Q: A phenylalanine on a helix marks this site on the polymerase beta nucleotidyltransferase domain-containing protein from Campylobacterota. The binder is a nanobody, numbered sequentially rather than by an antibody scheme.

The target, possibly one domain of the protein: MINKNIIIQELKNIKPLYEKEGIILVGLFGSYAQDKQHQFSDIDIAYKMDYKKFSQKYKDGFSKLLRIDAIKNELTDRFKTRVDLVPDENKKLFDRLLYV

The starting nanobody: ELQLVESGGGLVQAGGSLTVSCAASGRTSSINTIGWSRQAPGKERELVAGINSGGSITYADSVKGRFTISRDNAKNTLYLQMNSLKPEDTAMYYCAADLIRYSPSGEIIQYFYWGQGTQVTVSG

Here is the predicted structure of the unmutated complex.
């Protein structure tokens, strides 16, 4: 089972790639951040959007929605575990945020 | 928070018609864009039809003239009327929406929501 240290290191490695299109990986939260994960737990990742930069390629809400879903799938494939992407502006989700 | 729940999927013969629905609840007054996507087995999720900011409607080329998107704001419900169905339309159909909020400093914060999907199967 993948652990928080492996996830954080990999997120740090790929963070610059998503920043080029305007998606800023902020950190890991949820069960993996707290070492409470089990084999069906989702990996919960907080992110921010640079709206102007992301809008340069993805002009409307649907194109952005599809790109965010695609990024979620890319991360799921990388970690072999379902990934959930959450905007960092939701305070309830950041109890135990591990920054990348 | 916004919740999206799809319904109305099922088995239908080629050439037939079906309407799928999406009930929205929660922060429905904040919806910026809402629409339908679909995912067939082994394929990537694709846009089917959407109502963009400003109210304009967009359809995927593969469904133009056959599918109609509409919205009942009083019921907070989005519809997709599908006519002249083909086996290629077989997919899980997902309702999706985004919300835009502005921080006190004017920064745009965008949230994305997906439903669980409703299966549409077209047999030939």
């Amino acid at each position: 089972m993948i652990n928080k240290n492996i996830i954080i290191q990999e997120l740090k490695n790929i963070k610059p790639l998503y920043e080029k299109e305007g998606i800023i990986l902020v950190g890991l939260f949820g069960s993996y951040a707290q070492d409470k994960q089990h084999q069906f737990s989702d990996i919960d990742i907080a992110y921010k959007m640079d709206y102007k930069k992301f809008s340069q390629k993805y002009k409307d809400g649907f194109s952005k929605l599809l790109r965010i879903d695609a990024i979620k799938n890319e991360l799921t494939d990388r970690f072999k575990t379902r990934v959930d992407l959450v905007p960092d502006e939701n305070k309830k989700l950041f109890d135990r945020l591990l920054y990348v | 928070e916004l919740q999206l729940v799809e319904s109305g999927g099922g088995l239908v013969q080629a050439g037939g018609s079906l309407t799928v629905s999406c009930a929205a609840s929660g922060r429905t007054s904040s919806i910026n864009t809402i629409g339908w996507s679909r995912q067939a087995p082994g394929k990537e999720r694709e846009l089917v039809a959407g109502i963009n900011s400003g109210g304009s409607i967009t359809y995927a080329d593969s469904v133009k003239g056959r599918f109609t998107i509409s919205r009942d704001n009083a019921k907070n419900t989005l519809y997709l009327q599908m006519n002249s169905l083909k086996p290629e339309d077989t997919a899980m159909y997902y309702c999706a929406a985004d919300l835009i909020r502005y921080s006190p400093s004017g920064e745009i914060i965008q949230y994305f929501y997906w439903g669980q999907g409703t299966q549409v199967t077209v047999s030939g």

How do they meet?

A: That phenylalanine, target F62, lies against binder T33 and L47. Binder A96, F112 and W114 gather around target L65, and binder R45 forms a salt bridge with target D69. All structures and binding effects here are computed, not measured.

Q: What does the first candidate, L99Q in CDR3, do?

A: Predicted binding is stronger, so it becomes the incumbent, the design that later edits build on and are compared with. Neither leucine nor the more polar glutamine touches the target steadily, so contacts don't explain the gain.

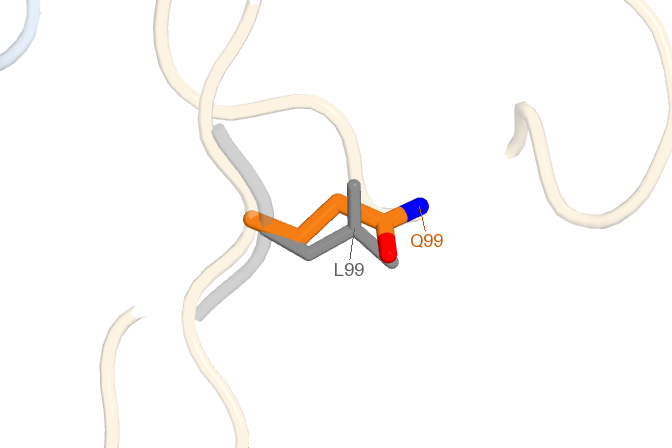
L99Q, with no target residue near enough to draw; close-ups show old side chains in gray, new ones in orange and target residues in blue. Each close-up shows one of several predicted models, with close polar atoms joined by dashes; only those that persist from model to model count as bonds in the text.

Q: And S30N/Q110P?

A: Predicted binding is stronger again, and both edits stay. Position 30 in CDR1 has no lasting contact either way. In CDR3, Q110 rests on target M49, while proline reaches Y51 too, and binder R101 gains a salt bridge to target E89. Proline's nonpolar ring plausibly suits this patch, though its effect isn't isolated.

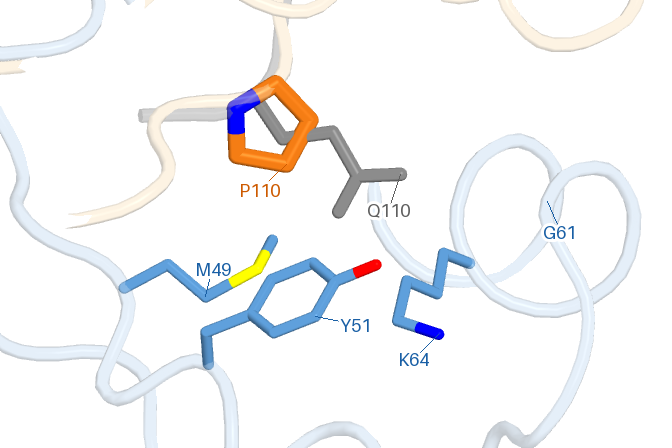
Q110P beside target M49, Y51, G61 and K64.

Q: What about two aromatics, G35Y/D98W?

A: Predicted binding is about the same, so the incumbent stands. The old residues only graze the target. Y35 in CDR1 covers target G61, F62 and L65 and hydrogen-bonds to the F62 backbone, while W98 in CDR3 meets G61. Losses may offset these gains: binder T33 leaves target F62, and the binder's R45 salt bridge breaks.

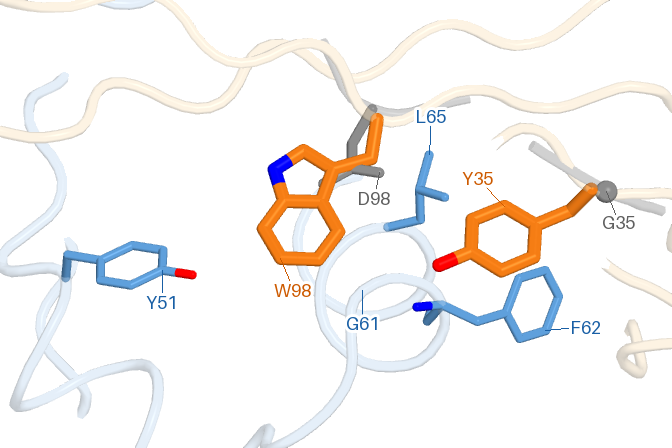
G35Y/D98W with target Y51, G61, F62 and L65.

Q: How does S29D in CDR1 fare?

A: It leaves predicted binding essentially unchanged and isn't kept. Neither residue has a steady target contact, so the added charge has no evident partner.

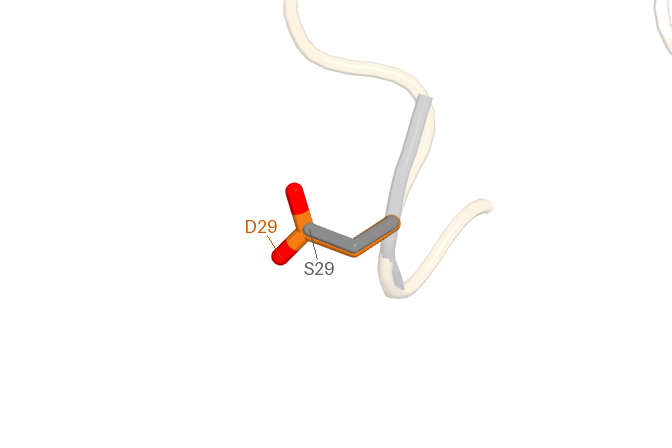
S29D, with no target residue close enough to show.

Q: What happens with E107Y/I109F in CDR3?

A: This candidate's predicted binding is weaker. Position 107 goes from brushing target N90 to brushing K48 and M49. Binder I109 lies on target P87 and E89, whereas phenylalanine lies on D88 and E89. Trading a proline neighbor for an acidic one may suit a nonpolar side chain poorly, but either edit could be responsible.

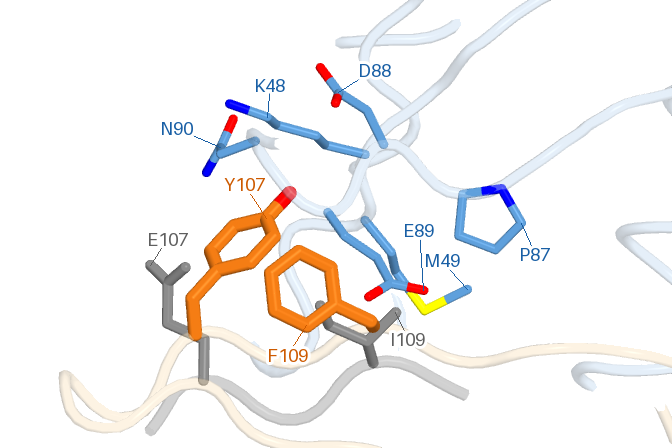
E107Y/I109F among target K48, M49, P87, D88, E89 and N90.

Q: And D98I/I108M/I109K, all in CDR3?

A: Predicted binding is far weaker. The incumbent's I108 sits against target Y51 and its I109 against P87 and E89, but this candidate cannot be placed reliably. Disturbing that packing is one possible cause, with no new contacts available to check it.

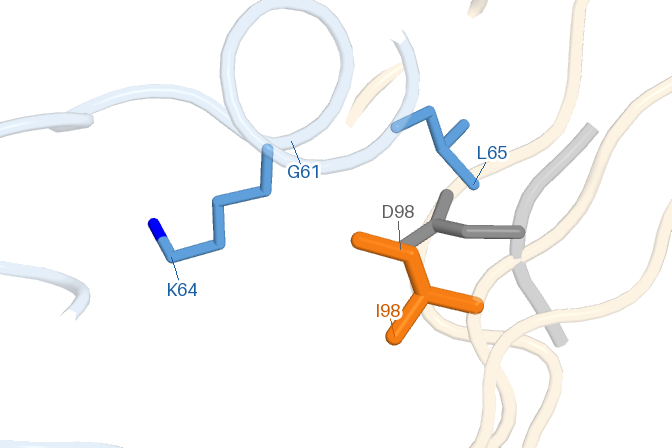
D98I near target G61, K64 and L65.

Q: What comes of I34L/G50S/D98L, one edit in each CDR?

A: Stronger predicted binding makes this the incumbent. D98 hardly reaches target G61 and L65, while leucine settles against both, plausibly a better match than a carboxylate for that nonpolar stretch of helix. Binder S50 meets target F62 more fully than glycine does, and position 34 loses its faint touch there. Binder T33 also gains target G61, and binder S37 gains F62. No single edit can take the credit.

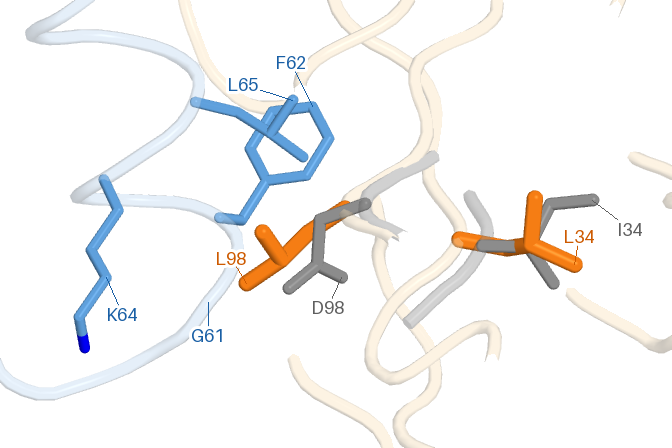
I34L/D98L with target G61, F62, K64 and L65.

Q: Where does G35K/L98Y lead?

A: To much weaker predicted binding, with no dependable model of the complex. It replaces the leucine lying on target G61 and L65 and may push a charge against target F62, but that explanation is conjecture.

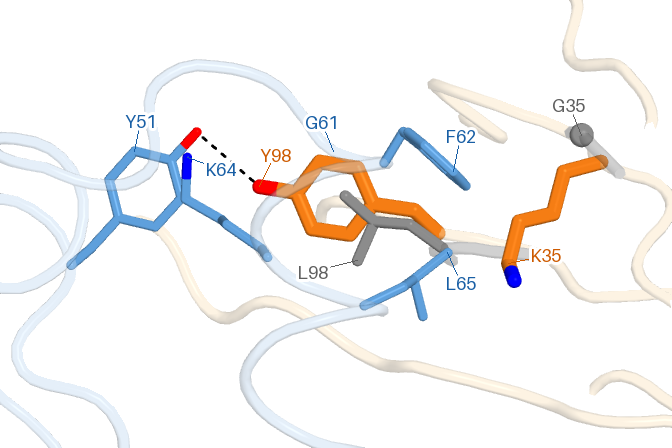
G35K/L98Y near target Y51, G61, F62, K64 and L65.

Q: And G35I/I100V?

A: Predicted binding comes out weaker. I35 makes fuller contact with target F62 than glycine does, but binder T33 loses target G61 and F62. In CDR3, I100 reaches target Y51 and the shorter valine doesn't. Either loss might outweigh the new contact.

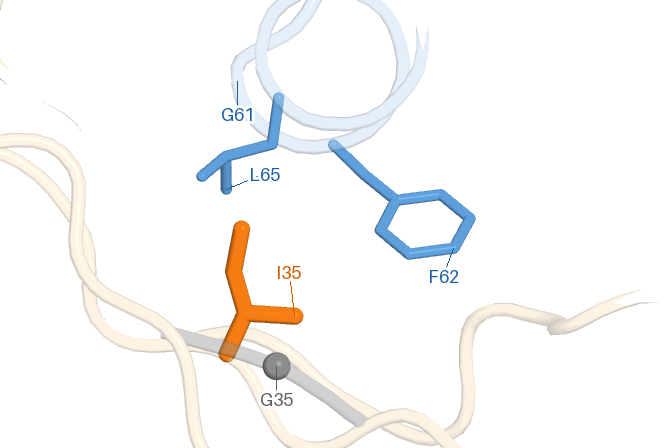
G35I beside target G61, F62 and L65.

Q: What does A96I in CDR3 do alone?

A: It makes predicted binding far weaker. Both side chains touch target F62 and L65, yet with isoleucine, binder T33 comes away from target G61 and F62. Alanine probably fills the available space, so a branched replacement may wedge the surfaces apart.

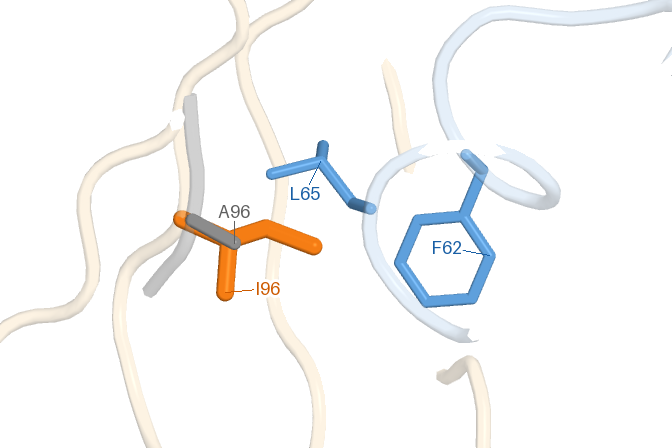
A96I next to target F62 and L65.

Q: How about A96V/F112K?

A: Again predicted binding is far weaker, and no trustworthy arrangement emerges. The incumbent's F112, in CDR3, nestles among target M49, K64, L65 and I68. Lysine would bring a positive charge into that largely nonpolar spot, beside another lysine, while valine may crowd position 96.

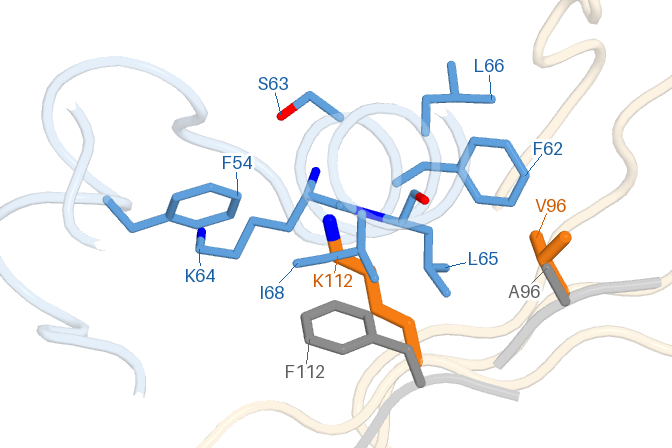
A96V/F112K laid onto the incumbent's pose, with target residues including F62, K64, L65 and I68.

Q: What is the effect of I108Y?

A: Weaker predicted binding. Tyrosine contacts target Y51 just as isoleucine does, but binder P110 loses its hold on Y51. The larger ring may disturb the way these binder residues share one target side chain.

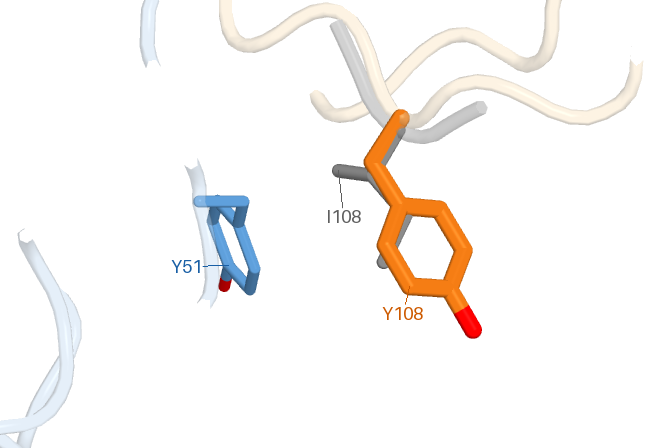
I108Y beside target Y51.

Q: And S50Y/I109V?

A: Predicted binding holds about level, so neither edit is adopted. Y50 keeps serine's contact with target F62 and adds a hydrogen bond to target D60. The smaller V109 still meets target E89, and binder P104 picks up target K91. Extra contacts need not add up to a predicted gain.

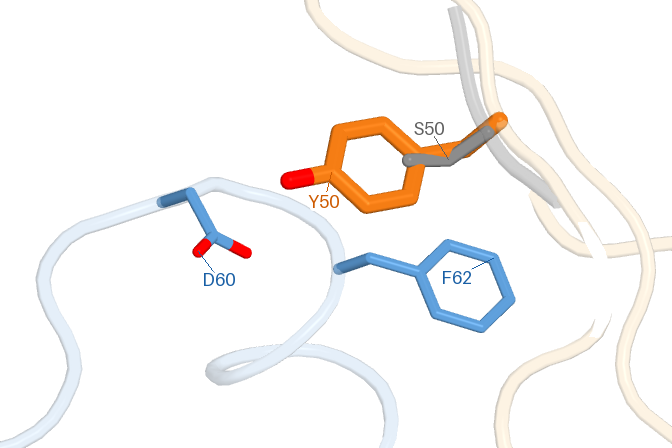
S50Y with target D60 and F62.

Q: L98D/P110Q restores two starting residues. What follows?

A: Predicted binding becomes much weaker. Aspartate keeps target G61 but gives up L65, and glutamine merely skims target M49, Y51 and their surroundings, where proline sits snugly. Binder I100 also loses target Y51. This supports nonpolar packing by the L98 and P110 pair without separating their contributions.

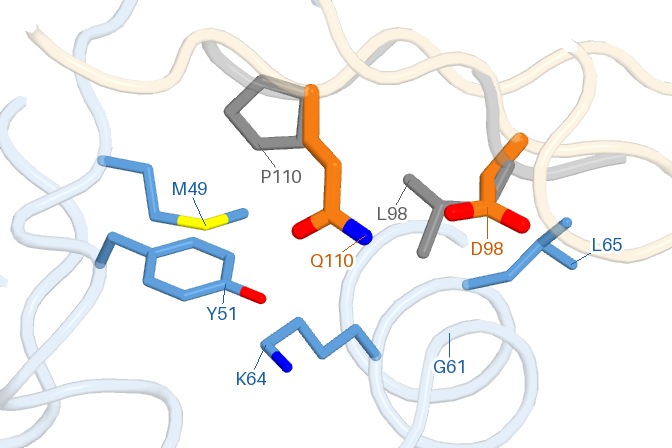
L98D/P110Q among target M49, Y51, G61, K64 and L65.

Q: What about N32D/S50G?

A: There is little change in predicted binding, and the incumbent remains. Position 32 in CDR1 grazes target G61 either way, while glycine loosens the contact with target F62. Position 50 seems tolerant, since candidates with glycine, serine and tyrosine fare alike.

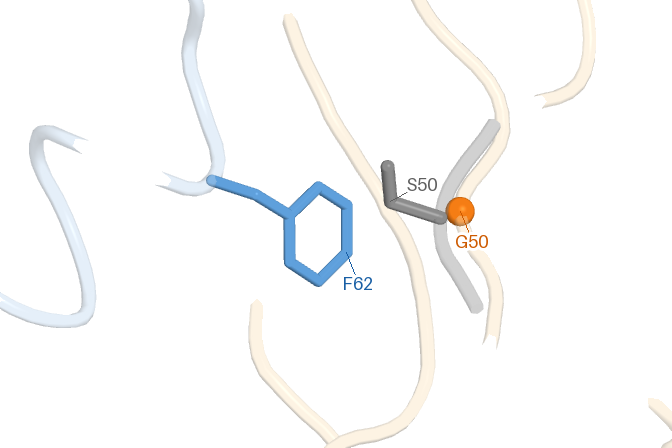
S50G next to target F62.

Q: How does R101S/I109R/F112I turn out?

A: Its predicted binding is far weaker. In the incumbent, R101 lightly touches target E89 and I109 rests on it, but neither replacement has a stable contact, despite the new arginine's complementary charge. I112 keeps phenylalanine's target neighbors, though it may fill the space less well than a flat ring. These effects can't be disentangled.

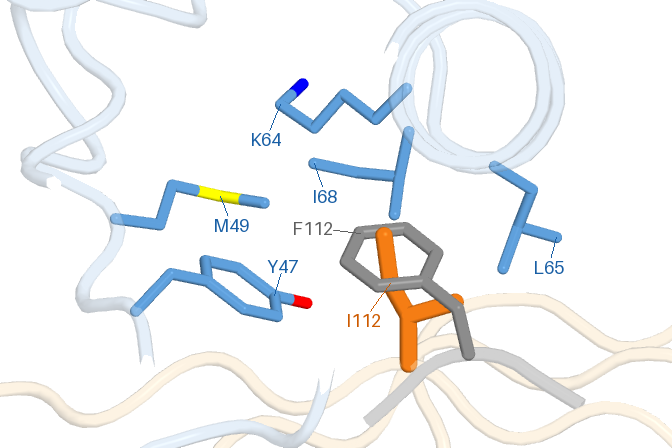
F112I amid target Y47, M49, K64, L65 and I68.

Q: And P110F/F112E?

A: Predicted binding is weaker by a wide margin. F110 retains target M49 and Y51 and adds K64, but E112 loses target M49, K64 and L65, keeping only I68. Binder A96 also leaves target L65. A carboxylate in this greasy patch is a likely problem, though losing proline could contribute.

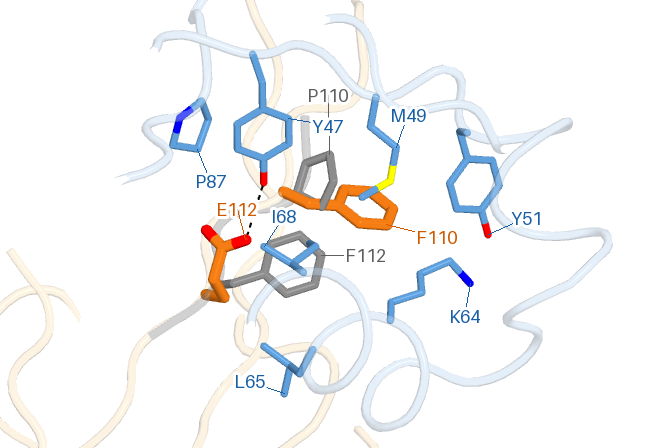
P110F/F112E with target residues including M49, Y51, K64, L65 and I68.

Q: What does I109R/P110W give?

A: Far weaker predicted binding, and the nanobody's placement is uncertain. A long, charged side chain replaces the isoleucine on target E89, and a bulky ring replaces the proline on target M49 and Y51. Either might upset the fit of CDR3, but there are no reliable contacts to say.

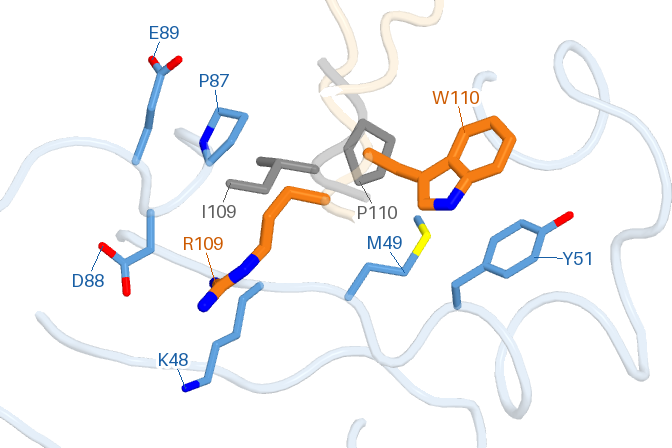
I109R/P110W near target K48, M49, Y51, P87, D88 and E89.

Q: Which design is best overall?

A: The incumbent carrying S30N/I34L/G50S/D98L/L99Q/Q110P. Its predicted binding is far stronger than the starting nanobody's, and its interface is modelled with confidence.

Its sequence: ELQLVESGGGLVQAGGSLTVSCAASGRTSNINTLGWSRQAPGKERELVASINSGGSITYADSVKGRFTISRDNAKNTLYLQMNSLKPEDTAMYYCAALQIRYSPSGEIIPYFYWGQGTQVTVSG

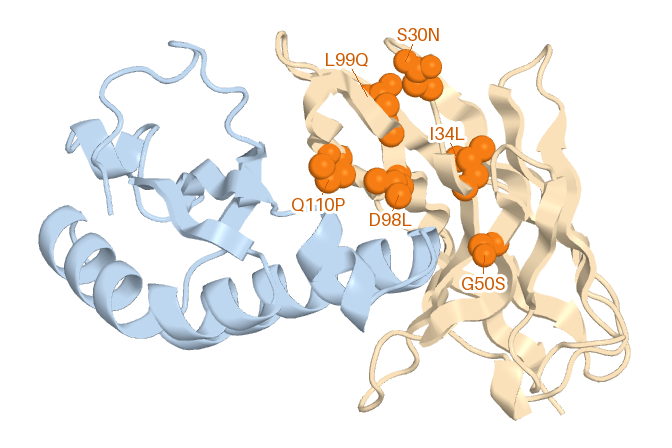
The final complex, target pale blue and binder pale orange, with side chains that differ from the start as orange spheres.

Q: So what does this target want from a binder?

A: The predictions favor closely fitted nonpolar side chains over its helical face. On the binder, that means an aromatic F112 among target M49, K64, L65 and I68, a small A96 against F62 and L65, and leucine at 98 over G61 and L65. They also favor a compact P110 and aliphatic I100 and I108 around target Y51, and isoleucine or perhaps valine at 109 beside target E89.

Binder T33, L47, Y111, W114 and the R45 salt bridge to target D69 round out the modelled interface, though no edit tests them directly. Binder positions 29, 32 and 50 appear more forgiving.

The predictions argue against isoleucine's bulk at 96 and tyrosine at 108, and show no benefit from candidates that enlarge G35. Less certainly, because those edits come in combinations, they favor keeping charges away from binder positions 98, 109 and 112.